Engineer: The target is a MarR-family helix-turn-helix transcriptional regulator from Desulfobacteraceae. The site is mostly helical, with some loop residues, and the binder is a nanobody.

Target sequence: MNQLKEKSLGFTLHYTTRMAMALLQERIKRHNVAVGQFPILAHLWEEQGITQKALCDLIRVEQPTLANTLKRMERDGLIKRVPDKEDKRQWRIYMTQRALDIKDALQEASRSVNEIINGGMNETEQKEFMRLIGIITSTLENELSKECQ

Starting nanobody: QVQLVESGGGLVQAGDSLRLSCAASGYTYSIRSMAWFRQAPGKEREFVAAITRITGATYYADSVRGRFTISKDNAKNTVNLRMNSLKSEDTAIYYCAARRPYDFGDLNEPEGYDYWGQGTQVTVSS

This is the structural model for those sequences.
């Protein structure tokens, strides 16, 4: 696509996101954490012991994909899974001490990527961009709510 | 879009109790934790309490610990704040707030929240 025709908002957001993820991967790879695991860790930083089902819903990925990612994270010592006391067919996901030990470094890596992203804009541009992306997010949330009804 | 609507504010006497409620509507699948903040005239908005979506872990500002209780009803997408033993210092506009996934901000900072209600006034007379 050329500048106007190829620069659809959807494809531009996707490309930009991939570039940000590539930079984040570079800054976290020394901790043996894949960028695809970062969303899972982020949820666990806010609350541990969430069920695999709930995590799947929050991340909006298919169960087999999440299950494979969790299996790798468990093998690599980032998480552990514990049977739920109330429904032992479900697993609750906890961070290991290894994951807790690197939490601050991973969060700083994410913050540093955001600083680079923002560094190309002045304060007025940053505020305007966040406002506009907020409108886009709200529009998509409204549309997705209609499809659930 | 997520919309948050507070209710339950009012004028009460010191020592009284109030219950605030916050109803979330719209695309609520994008909500993680919810919180109450408050803002007194001439002061900065300050953290009151937060509750996590899945496990229901609760967090409180020191000034309200033991007097206020935050609770949730995920089936109704509501968060409640029961306020007991109210003091004149509790007078403020109370705001319900909610955050999306992947936000790394602290639960006690307003910048960590993406959606805000209009606020409900609580006035405690001595």
């Amino acid at each position: 696509m050329n500048q106007l025709k190829e620069k659809s908002l959807g494809f531009t957001l996707h490309y930009t996101t991939r570039m940000a993820m590539a930079l984040l991967q570079e800054r976290i790879k020394r901790h043996n954490v894949a960028v695809g695991q970062f969303p899972i860790l982020a949820h666990l930083w806010e609350e541990q012991g969430i069920t695999q089902k709930a995590l799947c819903d929050l991340i909006r990925v298919e169960q087999p994909t999440l299950a494979n990612t969790l299996k790798r994270m468990e093998r690599d010592g980032l998480i552990k899974r514990v049977p739920d006391k109330e429904d032992k067919r479900q697993w609750r996901i906890y961070m290991t001490q290894r994951a807790l030990d690197i939490k601050d470094a991973l969060q700083e890596a994410s913050r540093s990527v955001n600083e680079i992203i923002n560094g190309g804009m002045n304060e007025t541009e940053q505020k305007e961009f966040m406002r506009l992306i907020g409108i886009i997010t709200s529009t998509l949330e409204n549309e997705l709510s209609k499809e659930c009804q | 879009q997520v919309q948050l609507v507070e209710s339950g504010g009012g004028l009460v006497q010191a020592g009284d109790s109030l219950r605030l409620s916050c109803a979330a509507s719209g695309y609520t699948y994008s909500i993680r934790s919810m919180a109450w903040f408050r803002q007194a005239p001439g002061k900065e908005r300050e953290f009151v309490a937060a509750i996590t979506r899945i496990t229901g872990a609760t967090y409180y500002a020191d000034s309200v610990r033991g007097r206020f209780t935050i609770s949730k009803d995920n089936a109704k997408n509501t968060v409640n704040l029961r306020m007991n033993s109210l003091k004149s210092e509790d007078t403020a506009i109370y705001y319900c707030a909610a955050r999306r996934p992947y936000d790394f901000g602290d639960l006690n900072e307003p910048e960590g929240y993406d959606y805000w209600g209009q606020g409900t006034q609580v006035t405690v007379s001595s």

Analyst: Nothing here is measured in a lab; structures and outcomes alike are computed. Numbering runs sequentially along each chain, without an antibody scheme. Each candidate is compared with the template, the best design so far.

Engineer: The binder's Ile54, in CDR2, rests against the target's Glu47, Ile50 and Ala54, and its backbone hydrogen-bonds to Glu47. Does I54L push affinity up or down?

Analyst: Neither, the prediction suggests, so the template stays. Leucine keeps those contacts and also reaches the target's Leu58. Either hydrophobic shape seems to fit.

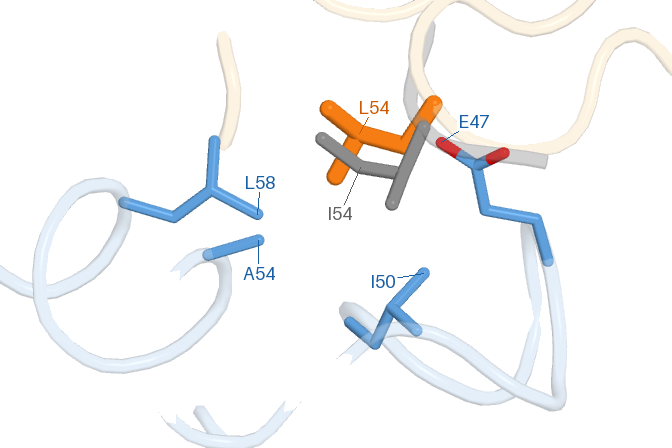
I54L beside target Glu47, Ile50, Ala54 and Leu58, with the old side chain gray, the new one orange and target residues blue. Only one of the repeated predictions is pictured each time, with dashes for its possible hydrogen bonds; some don't hold up in repeat predictions, and the text doesn't count them.

Engineer: Tyr27, in the binder's CDR1, hydrogen-bonds to target Arg60, lies against Glu141 and Leu144, and bonds to Ser145 through its backbone. Where does Y27R land relative to the template?

Analyst: Below it, as modelled. The pose shifts, and arginine meets target Asn142 instead. A flexible, charged chain probably cannot replace the ring's broad surface.

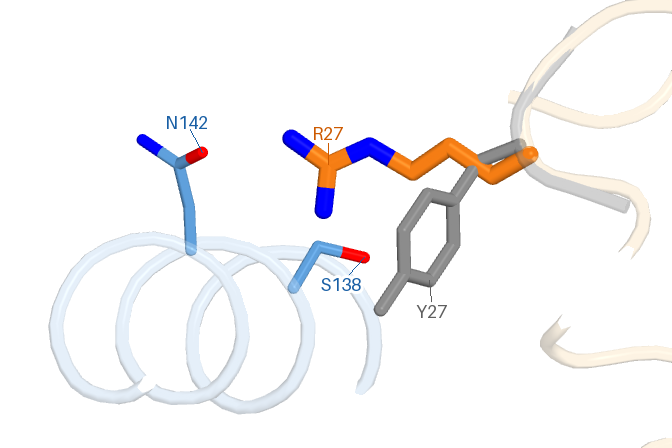
Y27R near target Ser138 and Asn142, with the old binder laid onto the new pose.

Engineer: The binder's Arg99, in CDR3, forms a salt bridge with target Glu46. Does R99Y weaken or strengthen binding?

Analyst: It weakens predicted binding greatly, leaving no reliable pose. Tyrosine is neutral, so the lost charge pairing is the likely cause.

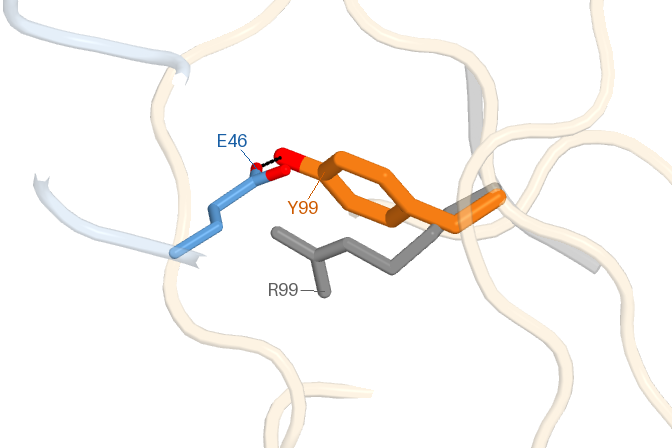
R99Y with target Glu46.

Engineer: Also in CDR3, Pro101 touches target His43, Phe104 contacts Phe38, Ala42, Trp45 and Ser110, and Leu107 meets Glu46. Is P101V/F104I/L107V likely to strengthen binding?

Analyst: No, it is predicted to weaken it severely, and the binder cannot be placed with confidence. Losing proline's rigidity or the aromatic ring could matter, but the replacements can't be judged separately.

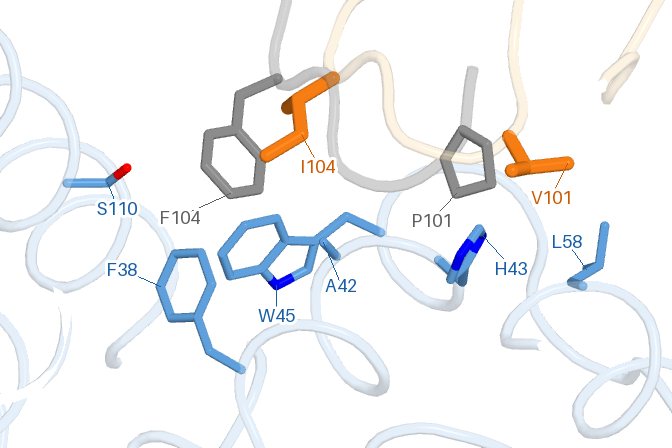
F104I and P101V among target Phe38, Ala42, His43, Trp45, Leu58 and Ser110.

Engineer: Arg53, in the binder's CDR2, only grazes target Glu47. Will R53V let the binder engage more strongly?

Analyst: No, far less strongly in the prediction, with no dependable pose. So light a contact doesn't explain that; perhaps branched, hydrophobic valine unsettles the loop.

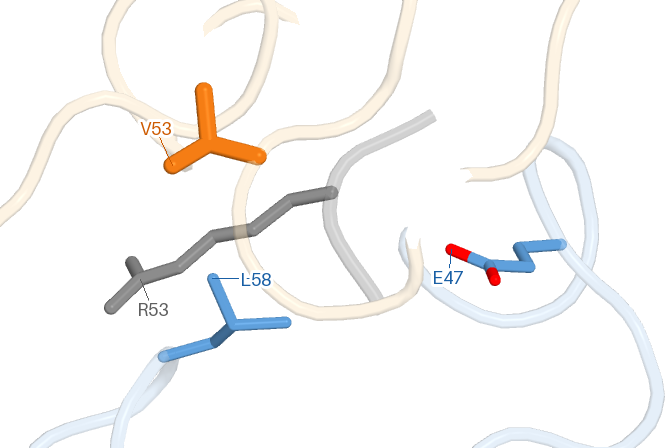
R53V near target Glu47 and Leu58.

Engineer: The binder's Tyr102, in CDR3, brushes target Ala42. Does Y102Q bind less or more avidly?

Analyst: More avidly, by prediction, and it becomes the template. Glutamine still only brushes Ala42, so the contacts don't account for the gain.

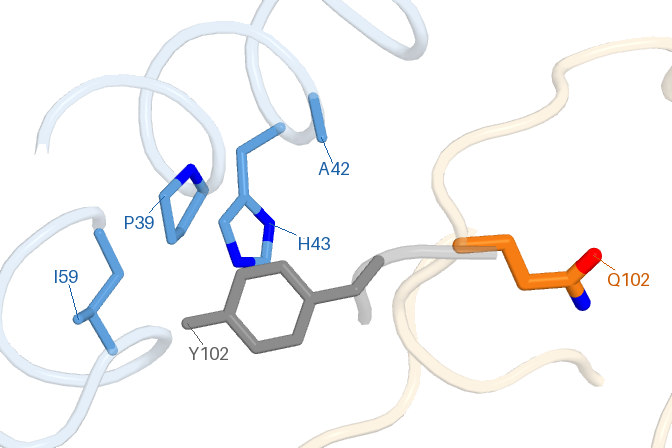
Y102Q near target Pro39, Ala42, His43 and Ile59.

Engineer: Tyr59, in the binder's CDR2, makes faint contact with target Glu46. Does Y59V move affinity up or down?

Analyst: Far down, as computed. Valine has no lasting target contact, and binder Arg32 and Asp103 lose contacts with Glu47 and Gln107, respectively. The tyrosine may support the surrounding loops.

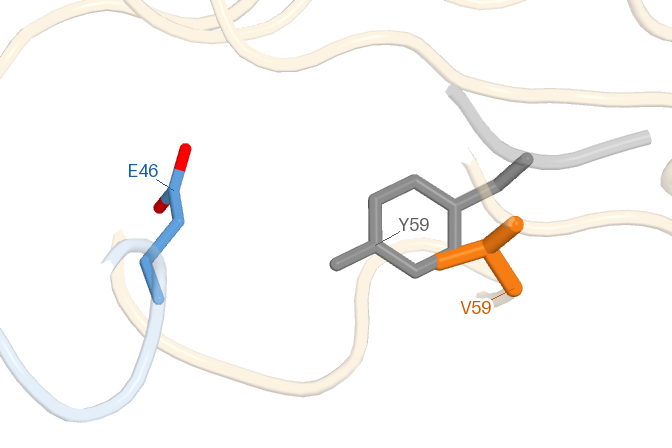
Y59V with target Glu46.

Engineer: Binder Tyr29 touches target Cys148, Ser30 skims Glu141, and Asp103 contacts Phe38 and hydrogen-bonds with Gln107 and Ser110. Where does Y29E/S30D/D103L land?

Analyst: Far below the template in the prediction. Glu29 loses hold of the target, Asp30 puts negative charge beside Glu141, and Leu103 reaches Pro39 but drops the Gln107 bond. Repulsion plausibly contributes, though no replacement is isolated.

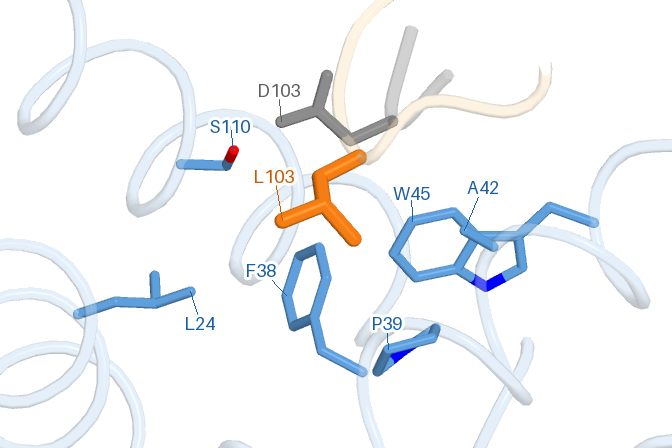
D103L among target Leu24, Phe38, Pro39, Ala42, Trp45 and Ser110.

Engineer: Binder Ser33 hydrogen-bonds to target Glu46 through both side chain and backbone, Arg100 leans on Thr137, and Gln102 grazes Ala42. Does S33R/R100K/Q102L weaken or strengthen binding?

Analyst: It weakens modelled binding sharply. Arg33 gains a salt bridge with Glu46 and Leu102 settles against Ala42, but Lys100 only skims Thr137 and Glu141, and binder Asp103 loses Phe38 and Gln107. The new contacts may come at their neighbors' expense.

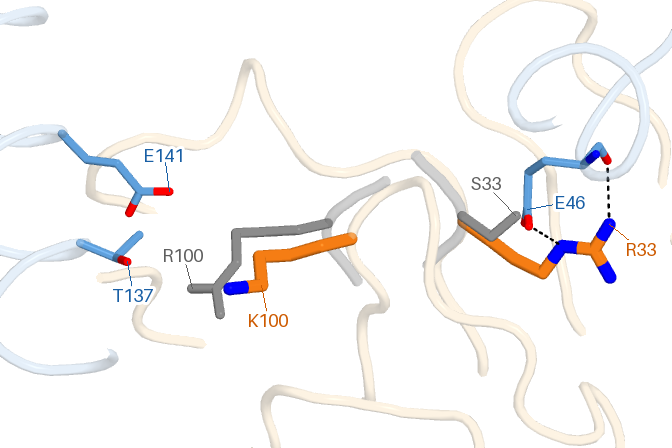
R100K and S33R with target Glu46, Thr137 and Glu141.

Engineer: Take binder Ser33 alone, with its bonds to target Glu46. Is S33D likely to strengthen binding?

Analyst: No, predicted binding is far weaker, and no convincing pose emerges. Aspartate probably repels the target's Glu46 and Glu47.

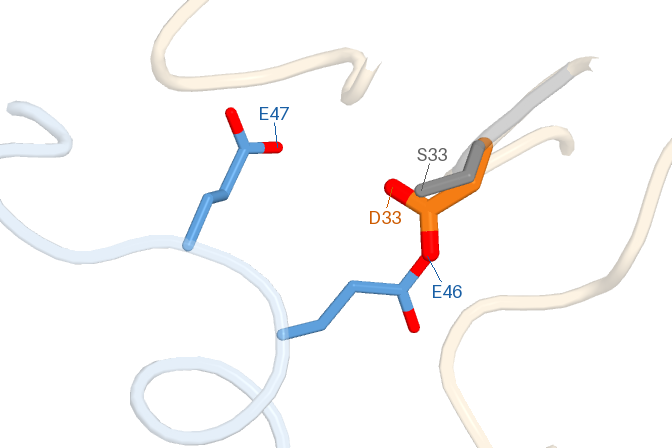
S33D near target Glu46 and Glu47, with the variant laid onto the earlier design's pose.

Engineer: Back to binder Tyr27, which meets target Arg60, Glu141, Leu144 and Ser145. Will Y27T engage more strongly?

Analyst: No, much less strongly, as modelled. Threonine keeps no stable contact, and binder Pro101 comes off His43. Since arginine also fares worse, neither length nor a hydroxyl alone seems to replace tyrosine.

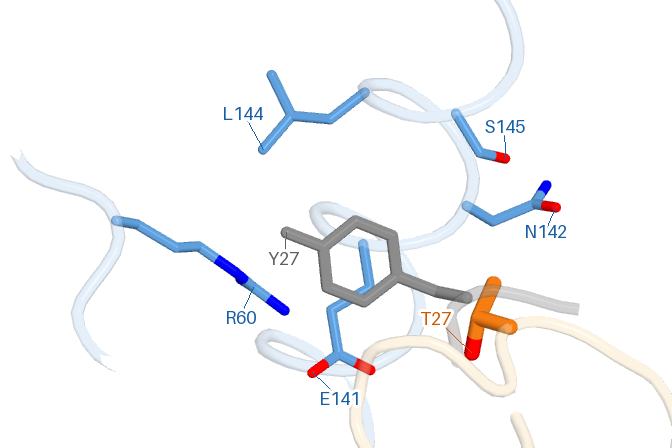
Y27T near target Arg60, Glu141, Asn142, Leu144 and Ser145.

Engineer: Thr52, in the binder's CDR2, sits against target Glu47 and hydrogen-bonds to it. Does T52R bind less or more avidly?

Analyst: Far less avidly, by prediction, with the pose left uncertain. Despite its complementary charge, arginine is probably too long for this close contact.

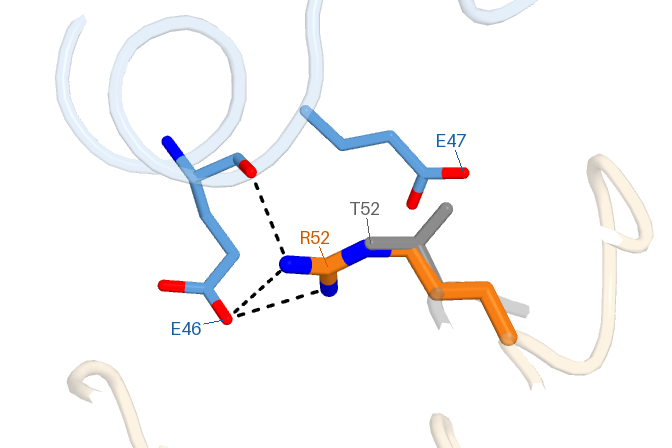
T52R beside target Glu46 and Glu47.

Engineer: Binder Arg53 brushes target Glu47 and Leu58, Gly105 has no regular contact, and Leu107 touches Glu46. Does R53Q/G105N/L107I push affinity up or down?

Analyst: Up, in the prediction, making this the template. Gln53 grazes Glu47, while Asn105 and Ile107 make no persistent contact. Binder Thr55 gains packing against Glu47, and Asp103 and Phe104 against Ser110, though other contacts go. The loops may sit better, but no single replacement earns the credit.

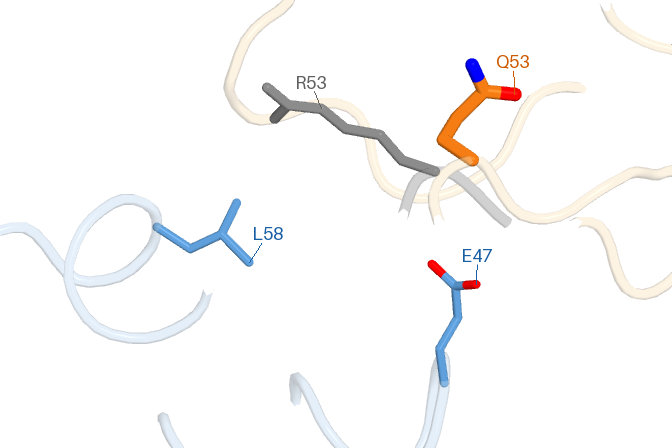
R53Q near target Glu47 and Leu58.

Engineer: Binder Tyr27 now lies against target Glu141 and Leu144, Phe104 against Gln107, Ser110, Arg111 and Asn114, and Tyr115 hydrogen-bonds to Glu141. Where does Y27F/F104V/Y115S land?

Analyst: Far below the template, as computed. Phe27 moves to Ser138 and Asn142, Val104 loses Arg111 and Asn114, and Ser115 disengages. Shrinking aromatic side chains may remove needed surface, though the blame can't be divided.

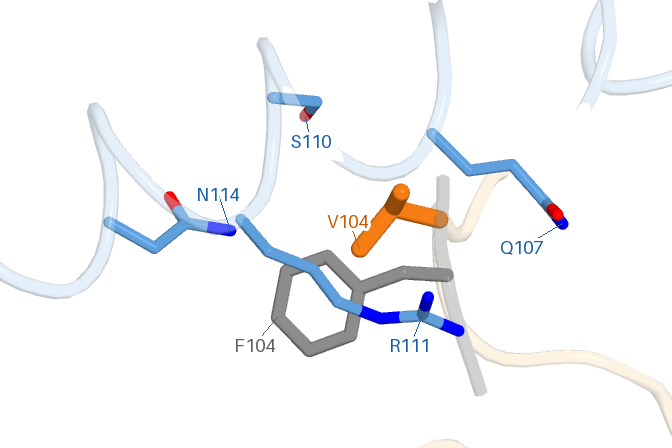
F104V beside target Gln107, Ser110, Arg111 and Asn114.

Engineer: Binder Tyr115, in CDR3, both touches target Glu141 and bonds to it. Does Y115F alone weaken or strengthen binding?

Analyst: Neither; predicted binding holds about steady, and the template stays. Phenylalanine only skims Ser138, but binder Ser30 picks up a hydrogen bond to Glu141, perhaps compensating for the missing hydroxyl.

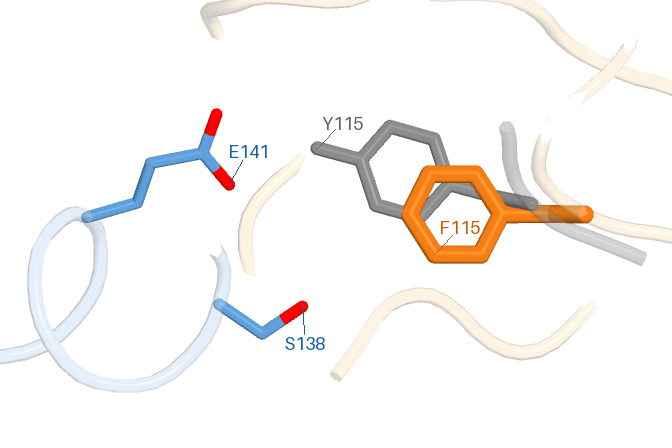
Y115F near target Ser138 and Glu141.

Engineer: Binder Tyr27 contacts target Glu141 and Leu144, Ser30 has no consistent partner, and Ile54 meets Glu47 and Ile50. Is Y27S/S30Q/I54M likely to strengthen binding?

Analyst: No, the prediction is weaker. Met54 adds Ala54 and Gln30 grazes Glu141, but Ser27 loses contact and binder Gln1 leaves Ser138 and Glu141. Losing Tyr27 would fit the earlier results, without being isolated here.

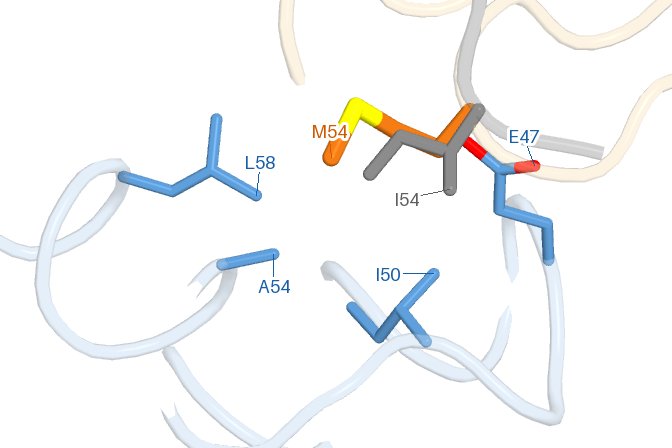
I54M beside target Glu47, Ile50, Ala54 and Leu58.

Engineer: Which design is best overall?

Analyst: The one carrying R53Q/Y102Q/G105N/L107I. It is predicted to bind far better than the start, with moderate confidence in its interface.

Final nanobody: QVQLVESGGGLVQAGDSLRLSCAASGYTYSIRSMAWFRQAPGKEREFVAAITQITGATYYADSVRGRFTISKDNAKNTVNLRMNSLKSEDTAIYYCAARRPQDFNDINEPEGYDYWGQGTQVTVSS

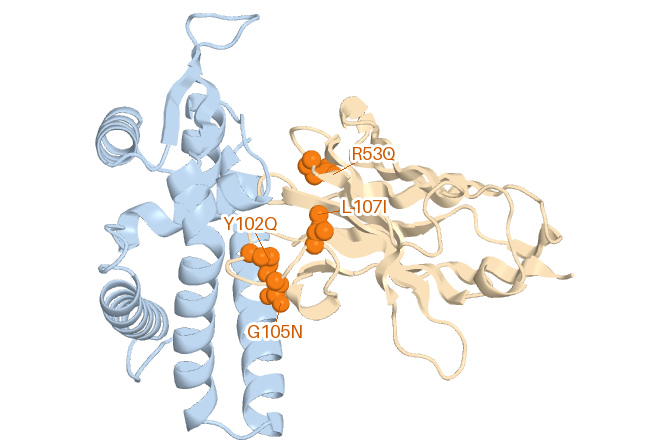
The final complex, with the target pale blue, the binder pale orange and side chains that differ from the start as orange spheres.

Engineer: What does this target want from a binder?

Analyst: The predictions favor arginine at binder position 99 and small polar residues, Ser33 and Thr52, facing the target's acidic Glu46 and Glu47. Binder Arg32 and Thr55 also engage that patch, though neither is varied. Position 54 takes isoleucine or leucine against target Ile50.

They also favor keeping binder Tyr27 against target Glu141 and Leu144, and Tyr59 despite its light contact. Position 115 accepts tyrosine or phenylalanine, and 102 prefers glutamine to tyrosine. Binder Pro101, Asp103 and Phe104 hold the target's His43, Phe38 and the helix around Ser110, and look worth keeping, although they change only in combinations.

The predictions argue against acidic side chains near the target's glutamates, valine at 53, and long arginines in place of short hydrogen-bonding residues, even where the charge looks attractive.